Target, a TPR-like protein from Dimargaritaceae (the sequence may be one domain of it): MACFASATSPPPSGQSPSTSQTQADSSLAAGAEAFQAGNLTDALVHFQASVDASPSSAAYYNIGVCHYQLQQFPEAATAWDHSLELDPHRADVHLNLASVAFMHLKDTPRALEHLAAASRMDPQDGEIFYNYGCILESTGQLAQAIEKYQQAVDLGIERAKVNLRNAMARAMQQKAADSNKQQSE
Starting binder, a 93-residue minibinder: MRREDDEDDEDDEEFSEEDIETLRRIAEAFEERGGDLTEEEIDEILEENGINPEEVFEFLEWLNENTDMTPAELVRAFRDFLEMLIEDAERGR

This is the structural model for those sequences.
Amino acid sequence: MACFASATSPPPSGQSPSTSQTQADSSLAAGAEAFQAGNLTDALVHFQASVDASPSSAAYYNIGVCHYQLQQFPEAATAWDHSLELDPHRADVHLNLASVAFMHLKDTPRALEHLAAASRMDPQDGEIFYNYGCILESTGQLAQAIEKYQQAVDLGIERAKVNLRNAMARAMQQKAADSNKQQSE
Amino acid sequence: MRREDDEDDEDDEEFSEEDIETLRRIAEAFEERGGDLTEEEIDEILEENGINPEEVFEFLEWLNENTDMTPAELVRAFRDFLEMLIEDAERGR
Repeated sequence: MACFASATSPPPSGQSPSTSQTQADSSLAAGAEAFQAGNLTDALVHFQASVDASPSSAAYYNIGVCHYQLQQFPEAATAWDHSLELDPHRADVHLNLASVAFMHLKDTPRALEHLAAASRMDPQDGEIFYNYGCILESTGQLAQAIEKYQQAVDLGIERAKVNLRNAMARAMQQKAADSNKQQSE
Repeated sequence: MRREDDEDDEDDEEFSEEDIETLRRIAEAFEERGGDLTEEEIDEILEENGINPEEVFEFLEWLNENTDMTPAELVRAFRDFLEMLIEDAERGR
């Protein structure tokens, strides 16, 4: 007879997590381990198992990171949308979503919307303002770009100083040209 | 003779008294926040790099009108711009 008495699950004392939540937590940890080992495809399998057992913003966030590193940008954006559905107040997810929308999906309105949301949620994160400035500069909105770059510099983003200087130089050129056009003769 | 009448070409280069006061406040805030650069040193740096100080005033006013930047933010942005101009000049001489 090869049948073992099944290991009795100890009865919960009323404090044990549900089976679905325990499976989700175990899968999330396995996914993180695979991710740190560089096994992105294995990490995705584990993170997907985690959301299948019990959806979480953290697991969808990690799915998005895996897709992004695999250069699967529409899939990364979809996963990060799901992360925000479960937790709309994650500035870090908004920032990542803005980056992929702008850099890889050519969706500037979407990128600016998420940056605006992120800046309201985490006004002390200089990276948000740096990325905001970059997108504004790329669309020719130089005054607003300068404002965002200065906010990033004030929050310790040293590399934003180069961008700030370049944006100011371009804006000074543009302002001088506009002033010449407004001089009526 | 080159310029007998300077009747009002000076107006093209002049700021209003309010504009001059705004620039003066920015320079004071810059000295207070940026260490030891004086208004005169700022003007010298700008002129050495081919930048007209009056154009800087017009530019800062334009920023003020087109953004929500505070005076302190404007001065810090201007200071950071100056520091980078100096660094670029020293690197590329």

TPR repeats are pairs of packed helices that often serve as docking surfaces for other proteins. The site here is entirely helical. One part runs from Leu142 to Asp154 and mixes small and greasy residues (Ala143, Ile146, Val153) with polar or acidic ones (Gln144, Glu147, Gln150, Asp154). The other runs from Lys161 to Ser179, where Leu164, Met168, Ala171 and Met172 sit among the basic residues Lys161, Arg165 and Lys175.

The binder meets this surface with its helix 4, its helix 5 and the loop between them. Phe59, Trp62 and Leu63 of helix 4 lie on the target's apolar patches, Thr67 and Met69 cover the Glu147 region from the loop, and helix 5 brings Arg76 to Asp154, Phe81 to the Met168 area and Asp88 to Arg165. All of this, structures and outcomes alike, is computed; nothing here has been measured. Each step applies one or more swaps to the template, the best design so far, and a variant becomes the new template only if it is predicted to do better.

The first step makes Leu63→Thr/Met69→Thr. Scoring of this pair against the target places it far below the template in predicted binding, so the template stays. Leu63, on helix 4, packs against target Ala143 and Ile146, while Met69, in the loop, covers Glu147 and Gln150. With both changed, the model no longer settles either residue in a reliable position. A likely reason is the loss of greasy bulk, though the pair can't say which position matters more.

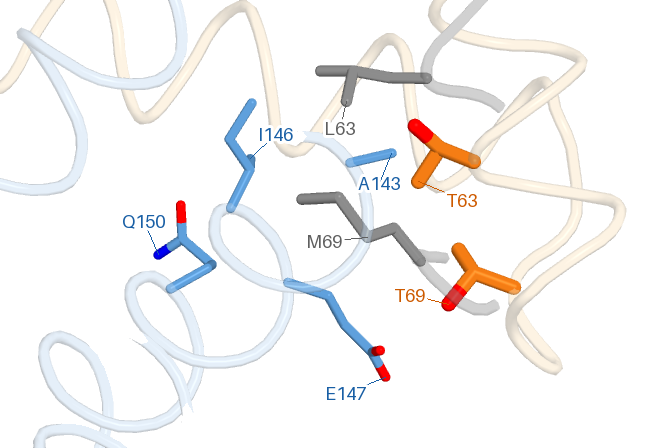
Close-up of Leu63→Thr/Met69→Thr, with the old side chains in gray, the new ones in orange, and target residues Ala143, Ile146, Glu147 and Gln150 in blue. The close-ups each come from a single predicted structure, whose polar contacts are dashed; the text counts only contacts that most of the models share.

The next step is Phe59→Tyr, on helix 4. The thing to know about Phe59→Tyr is that it is predicted to weaken the interaction with the target, and the template is kept. Phe59 packs on target Met168, Ala171 and Met172, an apolar patch. The model gives Tyr59 no dependable placement there. Tyrosine keeps the ring but adds a hydroxyl, and that added polarity probably sits poorly among such greasy neighbors.

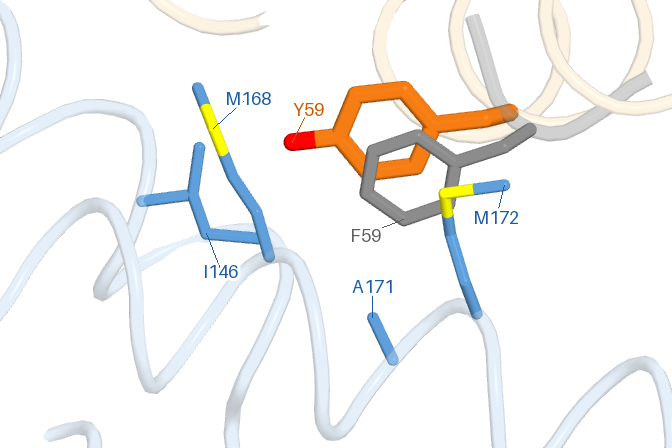
Close-up of Phe59→Tyr, with target residues Ile146, Met168, Ala171 and Met172.

Now Leu63→Ile/Thr67→Val. All told, the Leu63→Ile/Thr67→Val variant is predicted to bind the target much more weakly, and it is dropped. In the template, Leu63 packs on target Ala143 and Ile146, and Thr67, at the start of the loop, packs on Ala143 and Glu147. Neither replacement gets a trustworthy pose. Both swaps are modest in size and keep or add greasiness, so the contacts don't explain so large a drop; perhaps side-chain shape matters here.

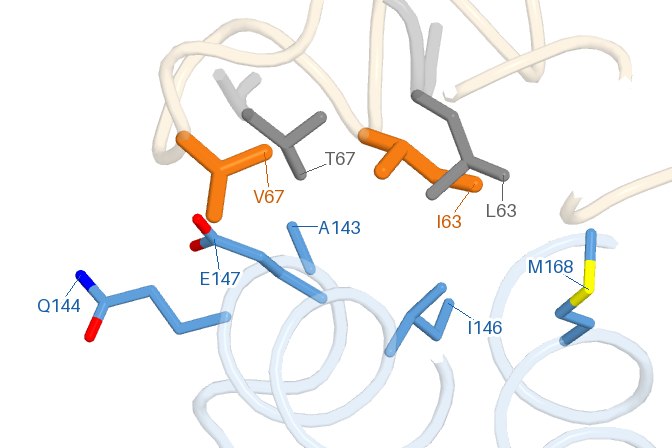
Close-up of Leu63→Ile/Thr67→Val, with target residues Ala143, Gln144, Ile146, Glu147 and Met168.

Helix 5 comes next, with Glu73→Pro/Met84→Thr. Scoring of this double swap against the target places it about level with the template in predicted binding, so nothing is carried forward. Glu73 sits near target Asp154, acid beside acid; Pro73 removes that charge but only grazes Gln150. Met84 packs on Lys161, Val162 and Arg165, and the shorter Thr84 keeps only Arg165. Losing a repulsion may offset losing some packing, but the pair can't show it.

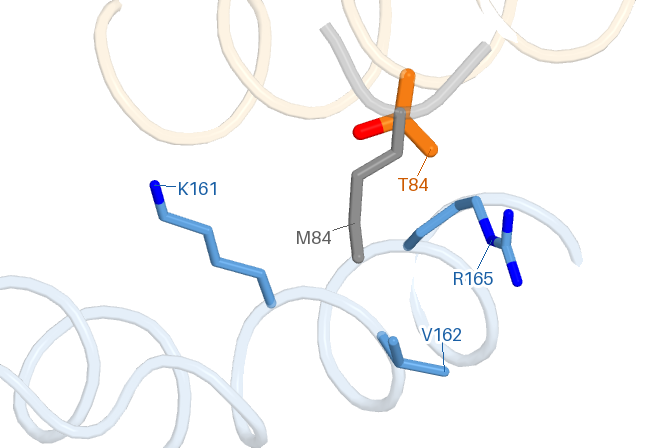
Close-up of Met84→Thr, from the Glu73→Pro/Met84→Thr step, with target residues Lys161, Val162 and Arg165.

The following step is Val56→Phe/Leu63→His. The thing to know about Val56→Phe/Leu63→His is that it is predicted to weaken the interaction with the target severely, and the template stands. Val56, on helix 4, makes no steady contact with the target beforehand, whereas Leu63 packs on Ala143 and Ile146. Neither new side chain is placed with any certainty. Histidine is more polar than leucine and probably suits that apolar spot poorly, but the larger Phe56 could also contribute.

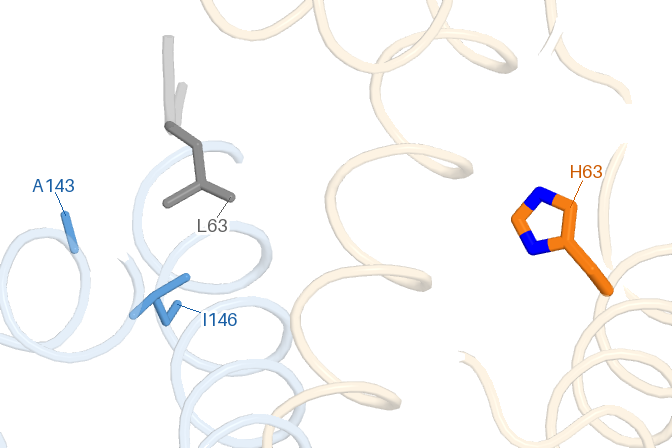
Close-up of Leu63→His, from the Val56→Phe/Leu63→His step, laid onto the earlier design's pose, with target residues Ala143 and Ile146.

Back on helix 5, the step is Glu73→Leu/Met84→Gln. All told, the Glu73→Leu/Met84→Gln variant is predicted to bind the target about as well as the template, which therefore stays. Leu73 trades the like charge near Asp154 for packing on target Gln150. Gln84 still reaches Lys161 and Arg165 but gives up Val162. As with the earlier pair at these positions, a gain at one may be hiding a loss at the other.

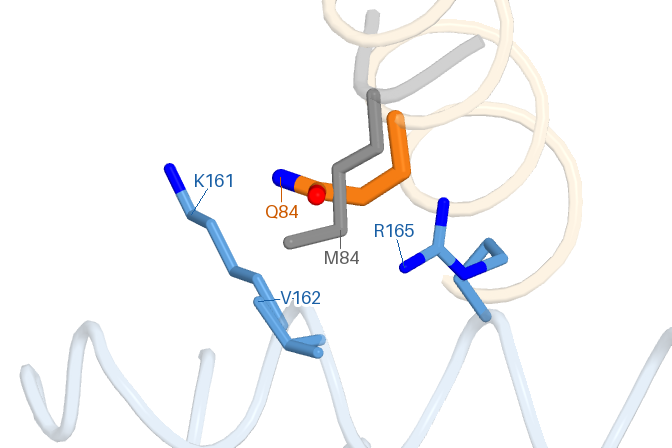
Close-up of Met84→Gln, from the Glu73→Leu/Met84→Gln step, with target residues Lys161, Val162 and Arg165.

Next, Leu63→Phe on its own. Scoring of Leu63→Phe against the target places it far below the template in predicted binding, and it is set aside. Leucine's packing on target Ala143 and Ile146 gives way to a phenylalanine that the model can't position with confidence. Since Phe is just as greasy, the likelier problem is its larger, flat ring. Here the swap stands alone, so the loss belongs to position 63.

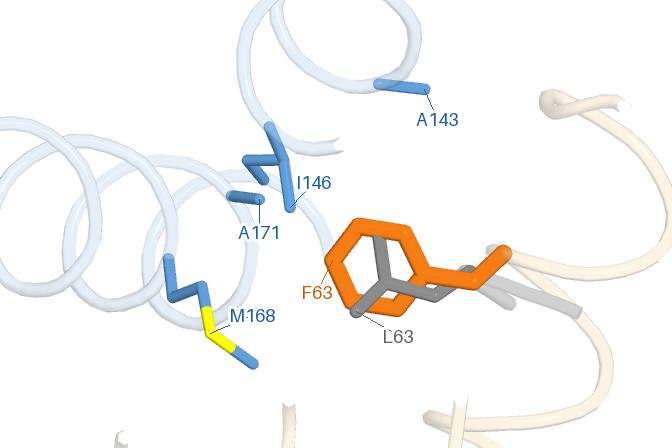
Close-up of Leu63→Phe, with target residues Ala143, Ile146, Met168 and Ala171.

Now Met84→Val, also alone. The thing to know about Met84→Val is that it is predicted to strengthen the interaction with the target, so this variant becomes the new template. Met84 packs on target Lys161, Val162 and Arg165; Val84 keeps Lys161 and Arg165 and lets Val162 go. The contacts alone don't account for the gain. One possibility is that a compact, apolar side chain fits here with less flexibility to give up.

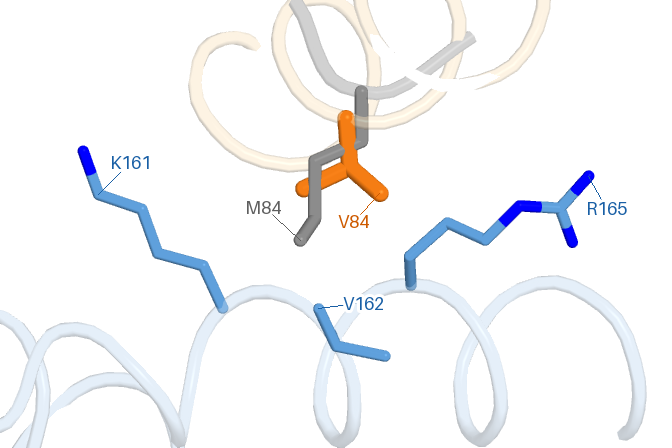
Close-up of Met84→Val, with target residues Lys161, Val162 and Arg165.

The loop is next, with Met69→Arg. All told, the Met69→Arg variant is predicted to bind the target far more weakly, and the Val84 template is retained. Met69 packs on target Glu147 and Gln150. An arginine might be expected to like Glu147, yet the model finds no dependable position for it. A plausible reading is that this spot relies on methionine's greasy contact more than on charge.

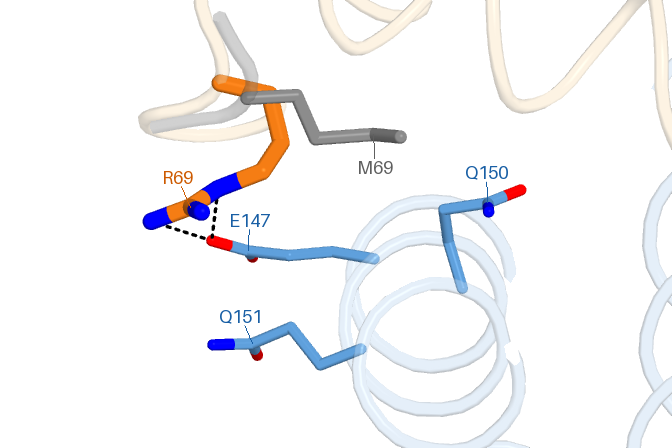
Close-up of Met69→Arg, with target residues Glu147, Gln150 and Gln151.

On helix 5, the step is Asp80→Thr. Scoring of Asp80→Thr against the target places it above the template in predicted binding, and it is carried forward alongside Val84. Asp80 hydrogen-bonds to target Gln150. Thr80 gives up that bond and packs on Lys161 and Leu164 instead, while the binder's Ala77 gains contact with Met168. Threonine's uncharged side chain, with its methyl group, probably sits more comfortably against Leu164 than an acid does.

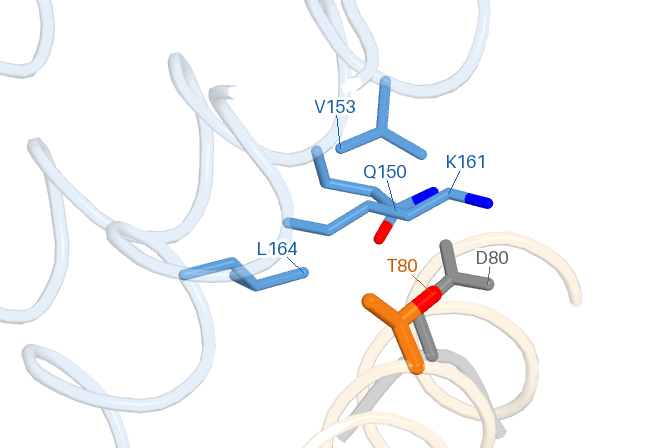
Close-up of Asp80→Thr, with target residues Gln150, Val153, Lys161 and Leu164.

One turn along, the step is Phe81→Ile. The thing to know about Phe81→Ile is that it is predicted to weaken the interaction with the target, and the template is unchanged. Phe81 spreads over target Arg165, Met168, Ala169 and Met172, but Ile81 holds on to Met168 alone. Isoleucine is greasy enough, so the loss most likely comes from its smaller size.

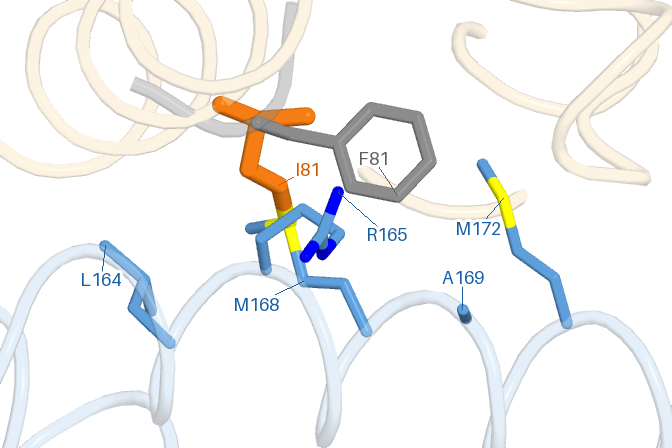
Close-up of Phe81→Ile, with target residues Leu164, Arg165, Met168, Ala169 and Met172.

In the loop again, the step is Thr67→Met. All told, the Thr67→Met variant is predicted to bind the target more weakly, and it goes no further. Thr67 packs on target Ala143 and Glu147; Met67 keeps Ala143 but exchanges Glu147 for Gln144. Elsewhere, the binder's Glu58 gains a salt bridge to Lys175 and Phe59 touches that lysine too, but Trp62 loses Ala143 and Asp68 loses its backbone hydrogen bond to Glu147. The longer side chain probably disturbs its surroundings, and the new salt bridge doesn't make up for it.

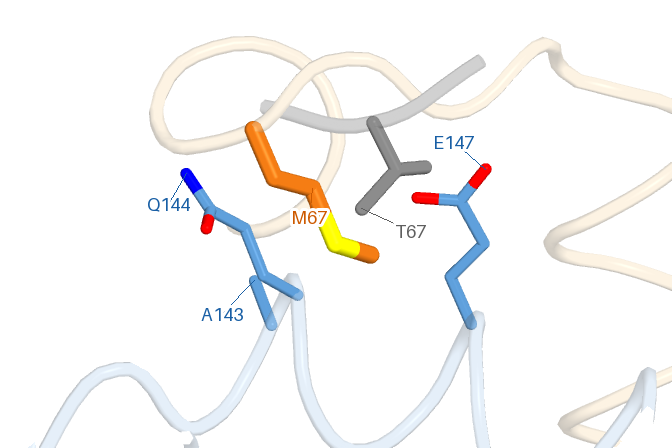
Close-up of Thr67→Met, with target residues Ala143, Gln144 and Glu147.

The next step pairs Thr67→Arg/Phe78→Leu. Scoring of this pair against the target places it far below the template in predicted binding, so it is discarded. Thr67 sits on target Ala143 and Glu147, and Phe78, on helix 5, packs on Met172. Both replacements lose a reliable pose. Arg67 is much bulkier than threonine and Leu78 lacks the aromatic ring, so either could be responsible.

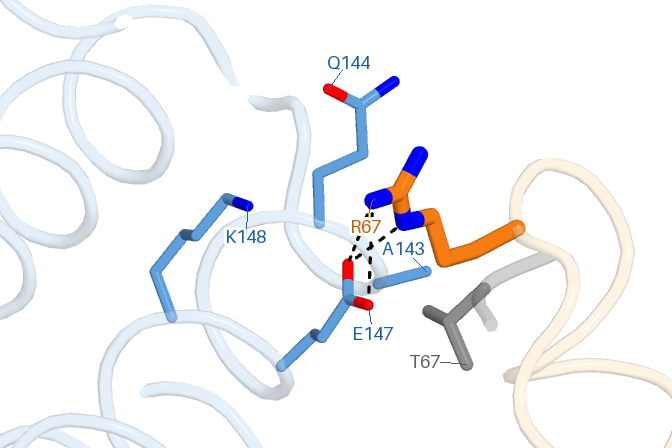
Close-up of Thr67→Arg, from the Thr67→Arg/Phe78→Leu step, with target residues Ala143, Gln144, Glu147 and Lys148.

Now Phe59→Val/Asp88→Glu. The thing to know about Phe59→Val/Asp88→Glu is that it is predicted to strengthen the interaction with the target, and both swaps join the template. Val59 keeps target Ala171 and Met172 but leaves Met168, and Glu88 preserves the salt bridge to Arg165. Around them, Val56 now reaches Met172 and Thr80 hydrogen-bonds to Gln150, while Asp68 loses its backbone hydrogen bond to Glu147. Val59 stays fully apolar on an apolar patch, which may help, but the two swaps can't be credited separately.

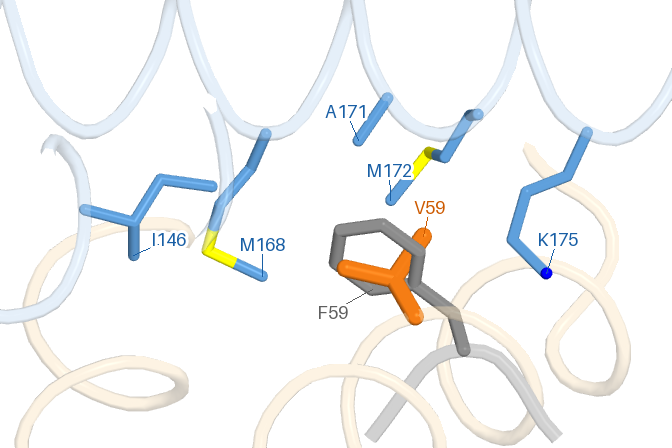
Close-up of Phe59→Val, from the Phe59→Val/Asp88→Glu step, with target residues Ile146, Met168, Ala171, Met172 and Lys175.

Then comes Glu10→Phe/Arg76→Lys. All told, the Glu10→Phe/Arg76→Lys variant is predicted to bind the target no differently, and the template remains as it is. Residue 10, on helix 1, has no steady target contact before or after. Lys76 keeps Arg76's salt bridge to target Asp154 and shifts its packing from Asp154 to Gln150, while Ala77 loses its contact with Gln150. Keeping the positive charge probably explains why so little changes.

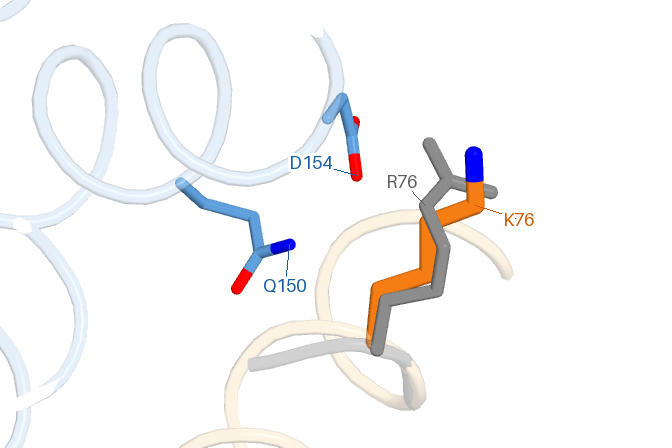
Close-up of Arg76→Lys, from the Glu10→Phe/Arg76→Lys step, with target residues Gln150 and Asp154.

The best design is therefore the starting binder with Phe59→Val, Asp80→Thr, Met84→Val and Asp88→Glu, and it is predicted to bind far better than the start.

Final binder: MRREDDEDDEDDEEFSEEDIETLRRIAEAFEERGGDLTEEEIDEILEENGINPEEVFEVLEWLNENTDMTPAELVRAFRTFLEVLIEEAERGR

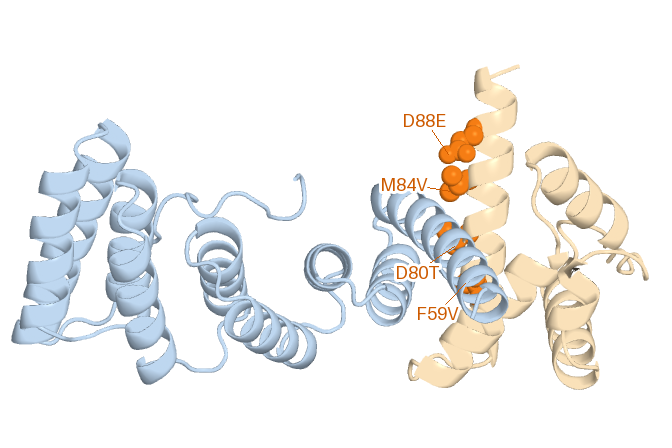
The whole final complex, target in pale blue and binder in pale orange, with the side chains that differ from the start shown as orange spheres.

What the predictions favor is a greasy core with charges placed around it. Leu63, against Ala143 and Ile146, is the least forgiving position: Phe alone costs a great deal, and Thr, Ile and His all appear in variants that fall far behind, though each with a partner swap. Met69 also looks worth keeping, since Arg alone is heavily penalized. At 67, the small Thr is preferred to Met, and variants carrying Val or Arg there do worse still, again with partners. Phe81 needs its size to cover the Met168 and Met172 region.

Position 59 wants a purely apolar side chain: Tyr is disfavored, while Val is accepted within an improved pair. On helix 5, Val at 84 and Thr at 80 are each favored on their own, whereas Thr or Gln at 84 brings no gain in the pairs tried. At the edges, matching charge is the safe choice: a basic residue at 76 for Asp154, and an acid at 88 for Arg165. Position 73 tolerates Pro or Leu in those same level pairs, so its acid near Asp154 seems dispensable. The things to avoid are polar or oversized replacements at 63, charge at 69, bulk at 67, and trimming Phe81.